The starting design is an antibody Fv set against the archaeal ribosome-associated translation inhibitor RaiA. Its heavy-chain loops rest mainly on the target's strands, while its light-chain loops hold a neighboring loop and the strand that follows.

Target sequence: MADKDDILLGGNIQLAGFARIDGASMEVVRKVVGTFSQKVGRHGLFEGLKVTLKEVHKREKSELYEIHAHLFGKGHKFNASAMGRNLFMALDDALKRVEREAEHVLAKFK

Starting design: VH: EVQLVQSGAEVKKPGESLRISCKGSGYTFTNVVYSWVRQMPGKGLEWMGRINLSVGIINYSPSFQGHVTLSADKSISTAYLQWSSLKASDTAIYYCARYDPLADPEFISWGQGTLVTVSS VL: DIQMTQSPSSLSASVGDRVTITCRASQSIYDDLNWYQQKPGKAPKLLIYAANKLKSGVPSRFSGRLSGTDFTLTISSLQPEDFATYYCQQDLSTPYTFGQGTKVEIK

Predicted complex (target, then binder):
């Protein structure tokens, strides 16, 4: 059961903790996540993705975004996180890291 | 109230076929997975396999690969466990469990179990 | 496949005792470890998920810990309703293997 603040994008993709992100930024987030899902899904092993914005940590001059990516594929859980001052870079970093974990495990299950 | 309802107890002979079912409530999840677990008399829990109803992906435990078949009917929220040829060693209680792998694991639901007895 | 080695296979204890059950994974499973309780004739009941998170409604006398590939379930003060069989299960990767179980019996 999804949290009431979760955003369901279809294609078994879920965003959590993005309720306060402005609409323009959300369009970029949707594109980045959707492109990633299509890339991973080409192997026929994609089952779902959840991306969580856990907390924006305040700093002296800017906010620090913490992104968690949870990928489920071929019955395996893959998790990665990244932090950054740019939401889109933190998101991209988390997705790249979870993809590397998935590629390592998927190579074992040829 | 019961969250998953499994089909009733079965008494069978070796070599017969059998399909048992596990019907979920009317709730719709984004990503729905059913697992099947065997418990032989006096023994522990054995994970048999799972089916993801949302995308149709199936994984079997090596111990059950080729002996059982998992299937589902998404339109009625029902998962099936099937044997084409039962053995006496298939005598056990079979549980189904339903969960969304994207949700916290605490939201897993279990069926009440189906006793299958296979004897000559 | 990931093997889950559970110990002991059985134990006898009195009401009020502190009980500890251990489970070891054959490789890293991070915190993807569940603890189940099962009473005769009943479906397994989830107690703890993610190694140390208590399922809503489960009494606080139940707790979980992890250190590397070693996981423990502790019952701080055993109650009459806690006499049951306990299983660990990894849910990182299929097959989602169970430990062999620990039967907790009244002394």
């Amino acid at each position: 059961m999804a949290d009431k603040d979760d955003i369901l994008l279809g294609g078994n993709i879920q965003l959590a903790g993005f309720a306060r992100i402005d609409g323009a930024s959300m369009e970029v987030v949707r594109k980045v996540v959707g492109t990633f899902s299509q890339k991973v899904g080409r192997h026929g092993l994609f089952e779902g993705l959840k991306v969580t914005l856990k907390e924006v940590h305040k700093r002296e001059k800017s906010e620090l975004y913490e992104i968690h990516a949870h990928l489920f594929g071929k019955g395996h859980k893959f998790n990665a996180s990244a932090m950054g001052r740019n939401l889109f870079m933190a998101l991209d970093d988390a997705l790249k890291r979870v993809e590397r974990e998935a590629e390592h495990v998927l190579a074992k299950f040829k | 109230e019961v969250q998953l309802v499994q089909s009733g107890a079965e008494v069978k002979k070796p070599g017969e076929s059998l399909r048992i079912s596990c019907k979920g409530s009317g709730y719709t999840f984004t990503n729905v997975v059913y697992s099947w677990v065997r418990q032989m008399p006096g023994k522990g829990l054995e994970w048999m396999g799972r089916i993801n109803l949302s995308v149709g992906i199936i994984n079997y435990s090596p111990s059950f690969q080729g002996h059982v078949t998992l299937s589902a009917d998404k339109s009625i929220s029902t998962a099936y466990l099937q044997w084409s040829s039962l053995k006496a060693s298939d005598t056990a209680i079979y549980y189904c469990a339903r969960y969304d792998p994207l949700a916290d694991p605490e939201f897993i639901s279990w069926g009440q179990g189906t006793l299958v007895t296979v004897s000559s | 496949d990931i093997q889950m080695t559970q110990s002991p296979s059985s134990l006898s204890a009195s009401v009020g005792d502190r009980v500890t059950i251990t489970c070891r994974a054959s490789q890293s499973i991070y915190d993807d470890l569940n603890w189940y309780q099962q009473k005769p004739g009943k479906a397994p009941k989830l107690l703890i998920y993610a190694a140390n998170k208590l399922k809503s409604g489960v009494p606080s006398r139940f707790s979980g810990r992890l250190s590397g590939t070693d996981f423990t379930l502790t019952i701080s003060s055993l109650q009459p309703e806690d006499f049951a069989t306990y299983y660990c299960q990894q849910d990182l990767s299929t097959p989602y293997t169970f430990g062999q179980g620990t039967k907790v019996e009244i002394k």

Numbering is sequential along each chain, rather than by an antibody scheme. Heavy-chain Arg50 forms a salt bridge with target Glu47, and light-chain Asp32 and Asp91 pair with target Lys77. All structures and effects described here come from computation, not experiment.

## Round 1

Heavy-chain Pro101 packs against target Phe72, Leu102 covers target Gly48 to Lys50, and Pro105 grazes target Lys77. What does heavy-chain P101L/L102F/P105M do?

Prediction: Computed binding goes up, making this the incumbent, the best design so far and the base for further mutations. Leu101 still meets target Phe72, and Met105 has no steady contact. Phe102 adds target Asn12, Ile13, Gln14 and Phe72, plus a backbone hydrogen bond to Lys50. Its broad ring plausibly covers the strands better, though no mutation is tested alone.

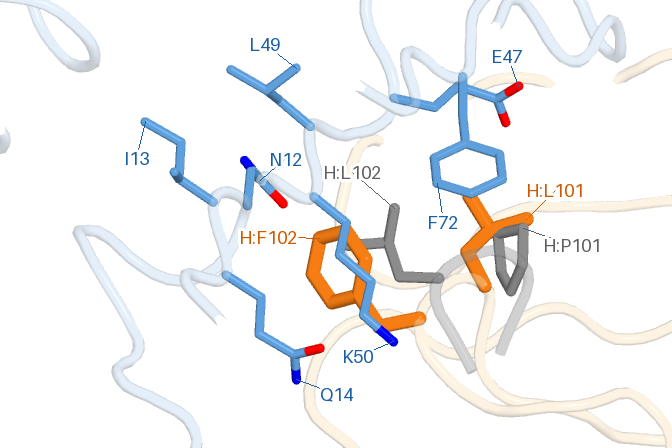
Heavy-chain P101L/L102F near target Asn12, Lys50 and Phe72, with old side chains gray, new ones orange and target residues blue. Dashes in these pictures mark polar contacts in a single prediction; the text goes by what most predictions agree on, which may be fewer bonds.

## Round 2

Heavy-chain Ile108 has no steady target contact, while light-chain Ser93 touches and hydrogen-bonds to target His76. What follows from heavy-chain I108L with light-chain S93A?

Prediction: Computed binding is about the same, and the incumbent stays. Ala93 keeps the packing without the hydrogen bond, suggesting that bond matters little.

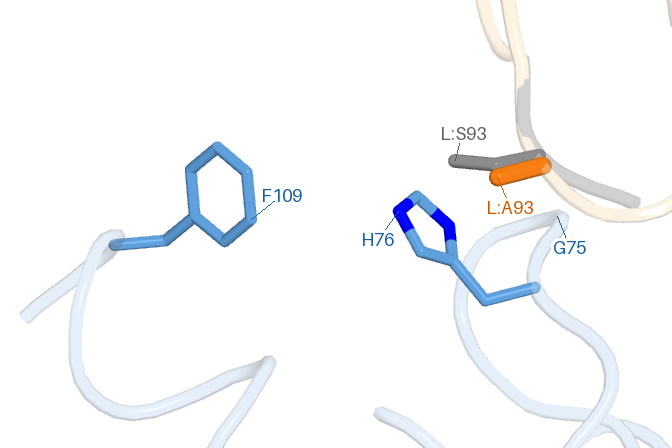
Light-chain S93A beside target Gly75 and His76.

## Round 3

Heavy-chain Phe102 spans the target's strands, and light-chain Asp32 pairs with target Lys77. How does heavy-chain F102H with light-chain D32Y fare?

Prediction: Computed binding drops sharply, and both are discarded. The variant cannot be placed reliably, so its contacts are unknown. A smaller, more polar ring and a lost charge could each contribute.

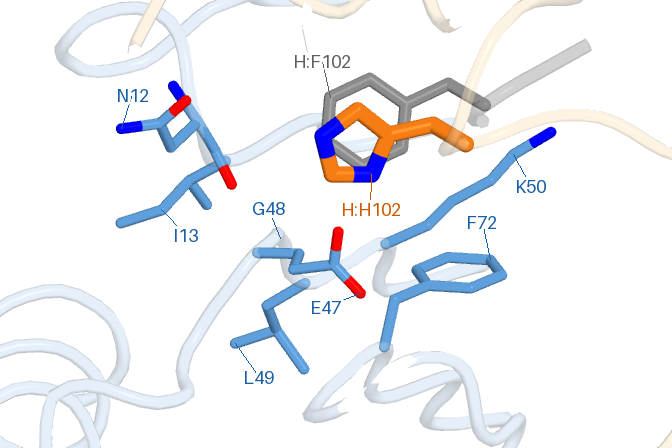
Heavy-chain F102H, overlaid on the incumbent's pose, near target Asn12, Lys50 and Phe72.

## Round 4

Heavy-chain Ser54 only brushes target Asn12, and Ile57 rests on target Glu47. What is the effect of heavy-chain S54K/I57F?

Prediction: The pair is predicted to stabilize the complex and joins the incumbent. Lys54 touches and hydrogen-bonds to target Asn12, while Phe57 reaches target Lys74 as well as Glu47. Heavy-chain Asn31 switches its hydrogen bond from target Glu47 to Asn12. Greater reach at either mutated position may explain the gain.

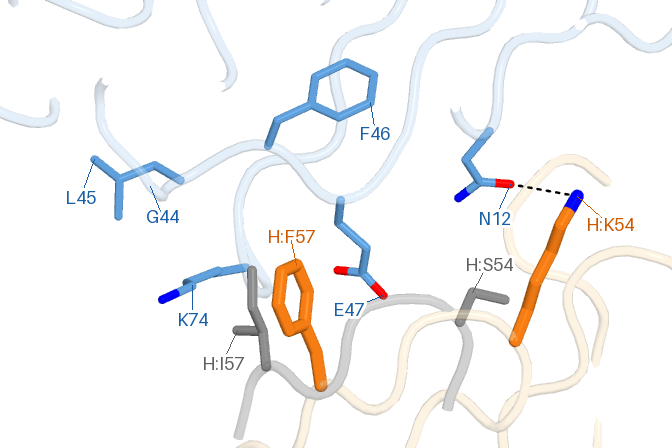
Heavy-chain S54K/I57F with target Asn12, Glu47 and Lys74.

## Round 5

Heavy-chain Phe57 contacts target Glu47 and Lys74, heavy-chain Leu101 contacts target Glu47 and Phe72, and light-chain Tyr30 grazes target Glu101. What about heavy-chain F57I/L101P with light-chain Y30N?

Prediction: Computed binding goes down, so the incumbent stands. Ile57 loses target Lys74, Pro101 loses target Glu47, and Asn30 makes no lasting contact. Heavy-chain Phe102 also loses its backbone hydrogen bond. Reduced packing is a likely cause.

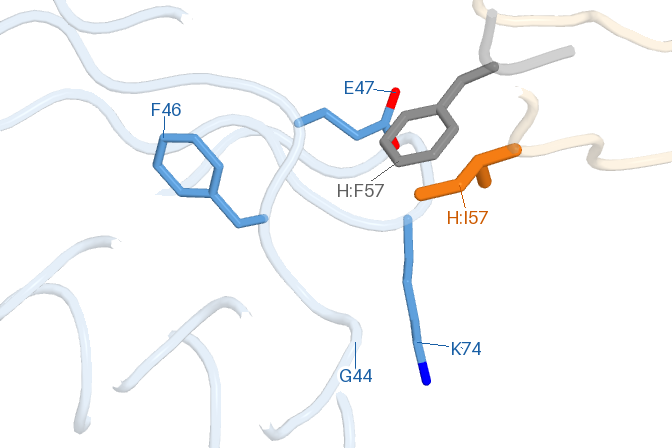
Heavy-chain F57I near target Glu47 and Lys74.

## Round 6

Heavy-chain Asn31 and Asn52 hydrogen-bond to target Asn12 and Glu47, respectively. How does the complex respond to heavy-chain N31L/N52D?

Prediction: The mutations are predicted to destabilize it and are dropped. Leu31 touches target Asn12 without a hydrogen bond. Asp52 puts a negative charge beside target Glu47, probably replacing attraction with repulsion.

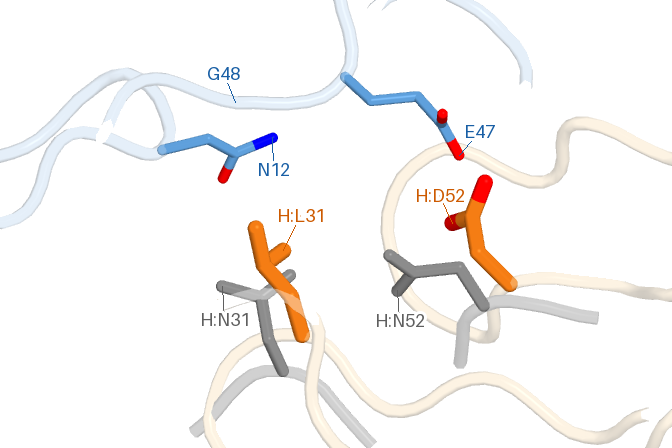
Heavy-chain N31L/N52D with target Asn12 and Glu47.

## Round 7

Heavy-chain Phe57 and Leu101 both touch target Glu47, while light-chain Leu92 lies against target His76 and Lys77. What happens with heavy-chain F57W/L101R and light-chain L92R?

Prediction: Computed binding falls, leaving the incumbent in place. The pose shifts: Trp57 keeps only target Lys74, and Arg101 leaves target Glu47 and Phe72. Arg92 adds hydrogen bonds to target Lys77 and Asn79, apparently too little to offset the disturbed heavy-chain contacts.

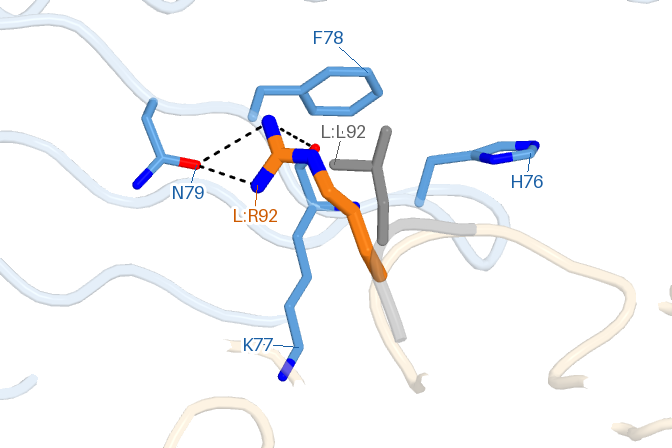
Light-chain L92R beside target His76, Lys77 and Asn79.

## Round 8

Heavy-chain Asp100 has no steady target partner, whereas Leu101 lies against target Glu47 and Phe72. What does heavy-chain D100I/L101R do?

Prediction: It is predicted to destabilize the complex greatly and is set aside. Ile100 makes no steady contact, Arg101 keeps only target Phe72, and heavy-chain Lys54 loses target Asn12. Both Arg101 variants shift the pose, suggesting that a long, charged side chain fits poorly here.

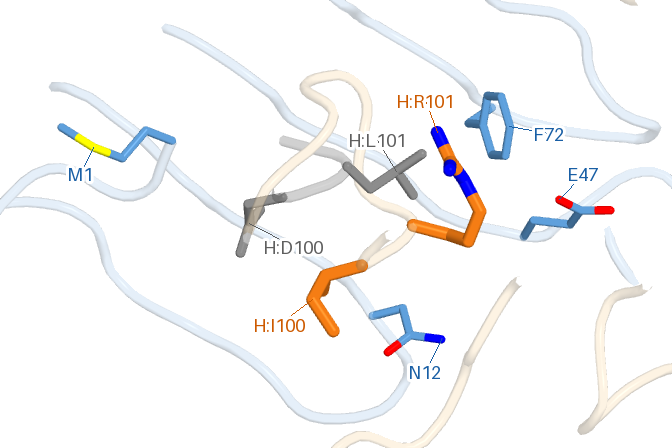
Heavy-chain D100I/L101R near target Asn12, Glu47 and Phe72.

## Round 9

Heavy-chain Phe57 touches target Glu47 and Lys74, while light-chain Asp91 and Ser93 bond to target Lys77 and His76, respectively. How does heavy-chain F57T with light-chain D91T/S93G compare?

Prediction: Computed binding goes down, and the incumbent remains. Thr57 hydrogen-bonds to target Glu47, but heavy-chain Asn52 stops doing so. Thr91 loses target Lys77, and Gly93 scarcely reaches the target. The missing ring and salt bridge are both plausible costs.

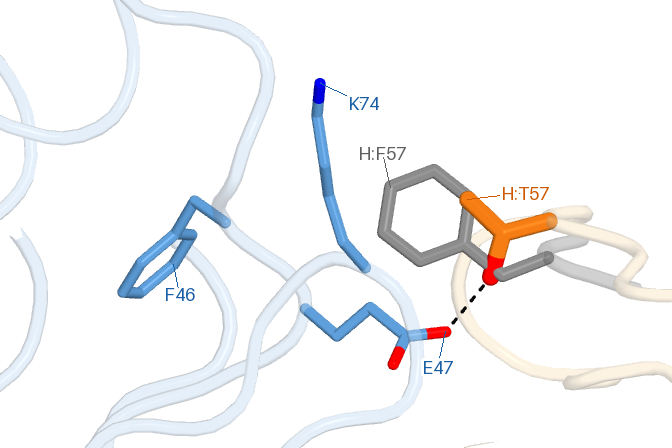
Heavy-chain F57T with target Phe46, Glu47 and Lys74.

## Round 10

Heavy-chain Asp100 lacks steady contacts, heavy-chain Phe102 covers the target's strands, and light-chain Asp91 pairs with target Lys77. What comes of heavy-chain D100N/F102L with light-chain D91N?

Prediction: The set is predicted to destabilize the complex and is not kept. Leu102 loses target Leu49 and Lys50, and neutral Asn91 releases target Lys77. Less coverage, the lost charge or both may be responsible.

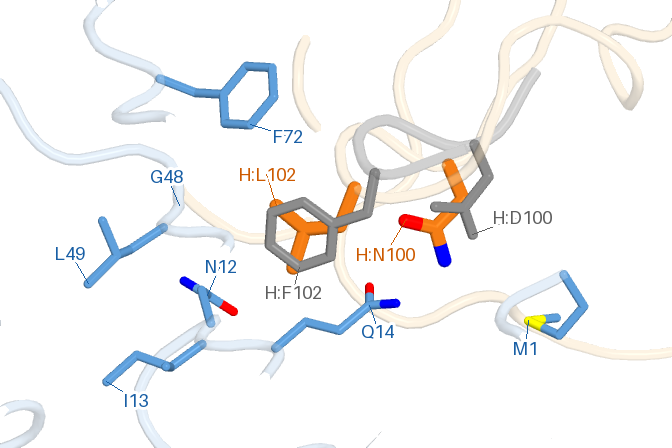
Heavy-chain D100N/F102L near target Gln14, Leu49 and Phe72.

## Round 11

Heavy-chain Arg50 pairs with target Glu47, and light-chain Thr94 and Tyr96 hydrogen-bond to the backbone of target Gly75. What results from heavy-chain R50K with light-chain T94I/Y96R?

Prediction: Computed binding declines, so the incumbent holds. Heavy-chain Lys50 keeps the salt bridge and light-chain Arg96 the hydrogen bond, but Ile94 loses its backbone bond. Heavy-chain Phe57 and Asn59 also lose target Lys74, suggesting a poorer fit around this target loop.

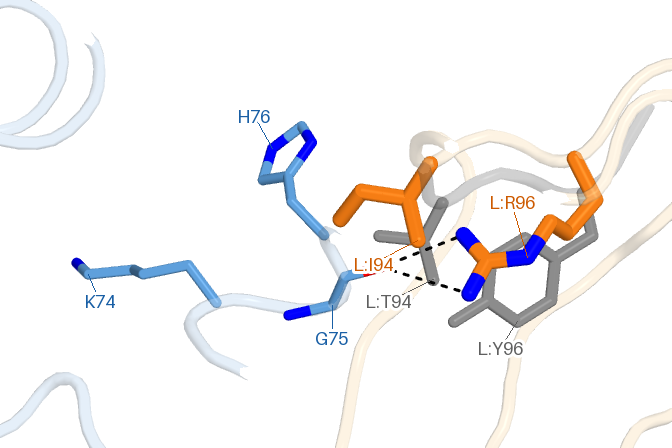
Light-chain T94I/Y96R with target Lys74, Gly75 and His76.

## Round 12

Light-chain Leu92 packs against target His76 and Lys77, and Ser93 hydrogen-bonds to that histidine. What does light-chain L92T/S93L change?

Prediction: Computed binding goes down, and neither mutation is kept. Leu93 still touches target His76, but Thr92 retains only its backbone bond to target Lys77, and light-chain Asp32 loses its salt bridge. Looser packing around that lysine may be the cost.

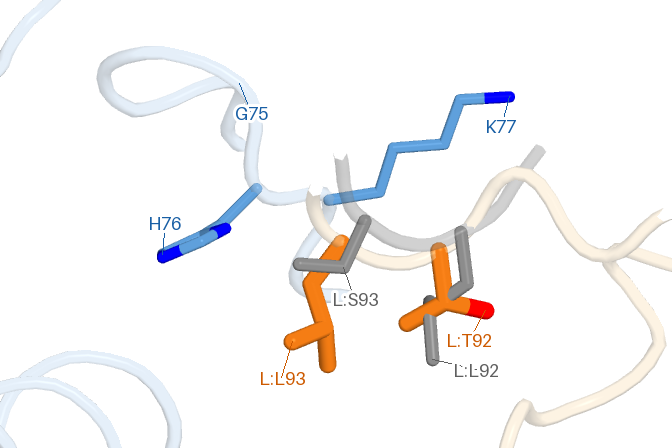
Light-chain L92T/S93L beside target His76 and Lys77.

## Round 13

Light-chain Asp32 forms a salt bridge with target Lys77, and Ser93 contacts target His76. How does light-chain D32S/S93R fare?

Prediction: Computed binding hardly moves, and the incumbent is retained. Ser32 gives up the salt bridge, while Arg93 lies against target His76 and Phe78 and hydrogen-bonds to the backbone of target Lys77. Gains and losses may cancel.

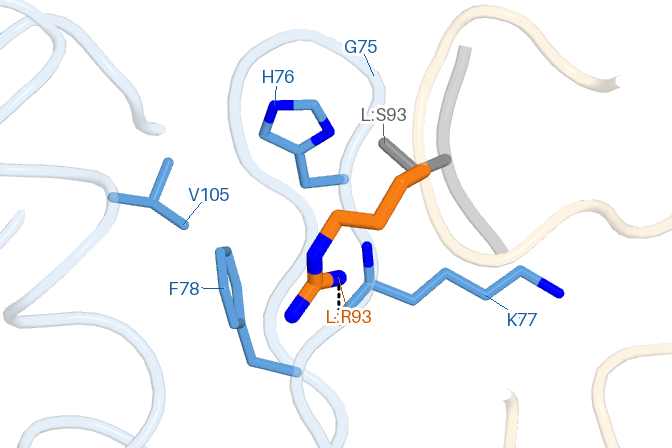
Light-chain S93R with target His76, Lys77 and Phe78.

## Round 14

Neither heavy-chain Val32 nor Phe107 touches the target steadily. What is the effect of heavy-chain V32P/F107S?

Prediction: Computed binding goes up, and this becomes the incumbent. Neither new residue makes steady contact, so the contacts do not explain the gain. An effect on loop shape is possible.

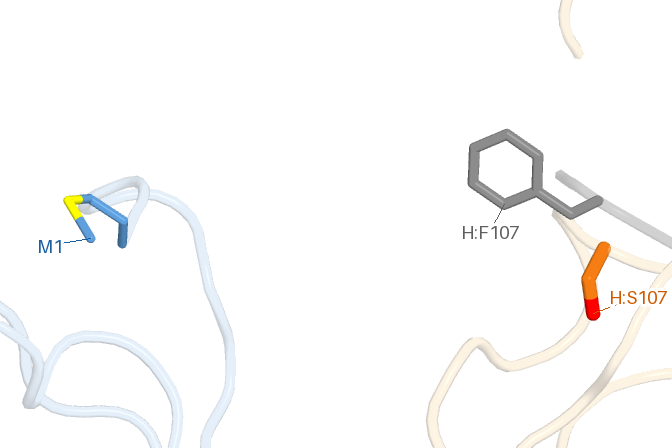
Heavy-chain F107S shown with target Met1.

## Round 15

Heavy-chain Leu101 contacts target Glu47 and Phe72, and light-chain Ser93 bonds to target His76. What follows from heavy-chain L101I with light-chain S93V?

Prediction: The pair is predicted to destabilize the complex and is discarded. Both keep their packing partners, though light-chain positions 91 and 93 lose hydrogen bonds. Round 13 tolerates those same losses, so the contacts give no clear explanation. Branching close to the backbone may fit poorly.

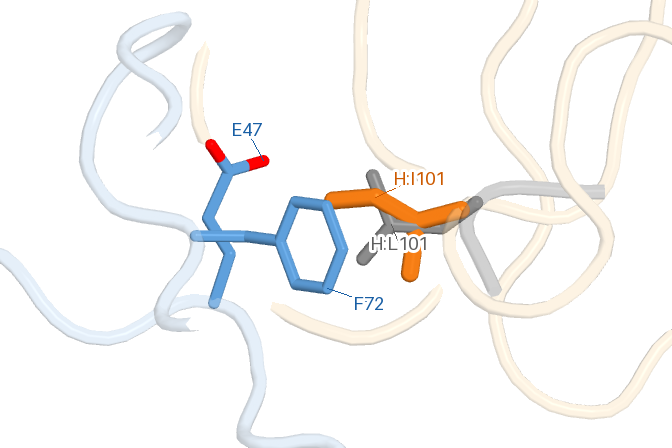
Heavy-chain L101I beside target Glu47 and Phe72.

## What the target wants

The best design comes from round 14, with computed binding far above the start. It carries heavy-chain V32P/S54K/I57F/P101L/L102F/P105M/F107S and an unchanged light chain.

Final design: VH: EVQLVQSGAEVKKPGESLRISCKGSGYTFTNPVYSWVRQMPGKGLEWMGRINLKVGFINYSPSFQGHVTLSADKSISTAYLQWSSLKASDTAIYYCARYDLFADMESISWGQGTLVTVSS VL: DIQMTQSPSSLSASVGDRVTITCRASQSIYDDLNWYQQKPGKAPKLLIYAANKLKSGVPSRFSGRLSGTDFTLTISSLQPEDFATYYCQQDLSTPYTFGQGTKVEIK

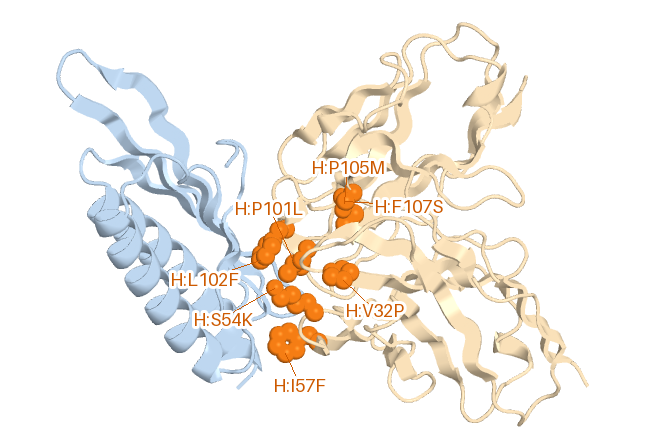
The whole final complex, with the target pale blue, the binder pale orange and mutated side chains as orange spheres.

On the heavy-chain side, the predictions favor aromatic Phe102 across the target's strands, nonpolar Leu101 against target Phe72, and Phe57 reaching target Lys74. Target Glu47 suits a positive charge at heavy-chain position 50 and a neutral hydrogen-bond donor at 52, while target Asn12 suits polar partners at 31 and 54. Heavy-chain Pro32 and Ser107 are favored as a pair, for unclear reasons.

On the light-chain side, they favor acidic Asp91 and nonpolar Leu92 at target Lys77, with Thr94 and Tyr96 holding target Gly75. Light-chain position 93 tolerates alanine, or arginine alongside D32S.

The predictions argue against an acid beside target Glu47, arginine at heavy-chain 101, smaller side chains at heavy-chain 57 or 102, and a neutral residue at light-chain 91. Because every round combines mutations, each preference remains an inference.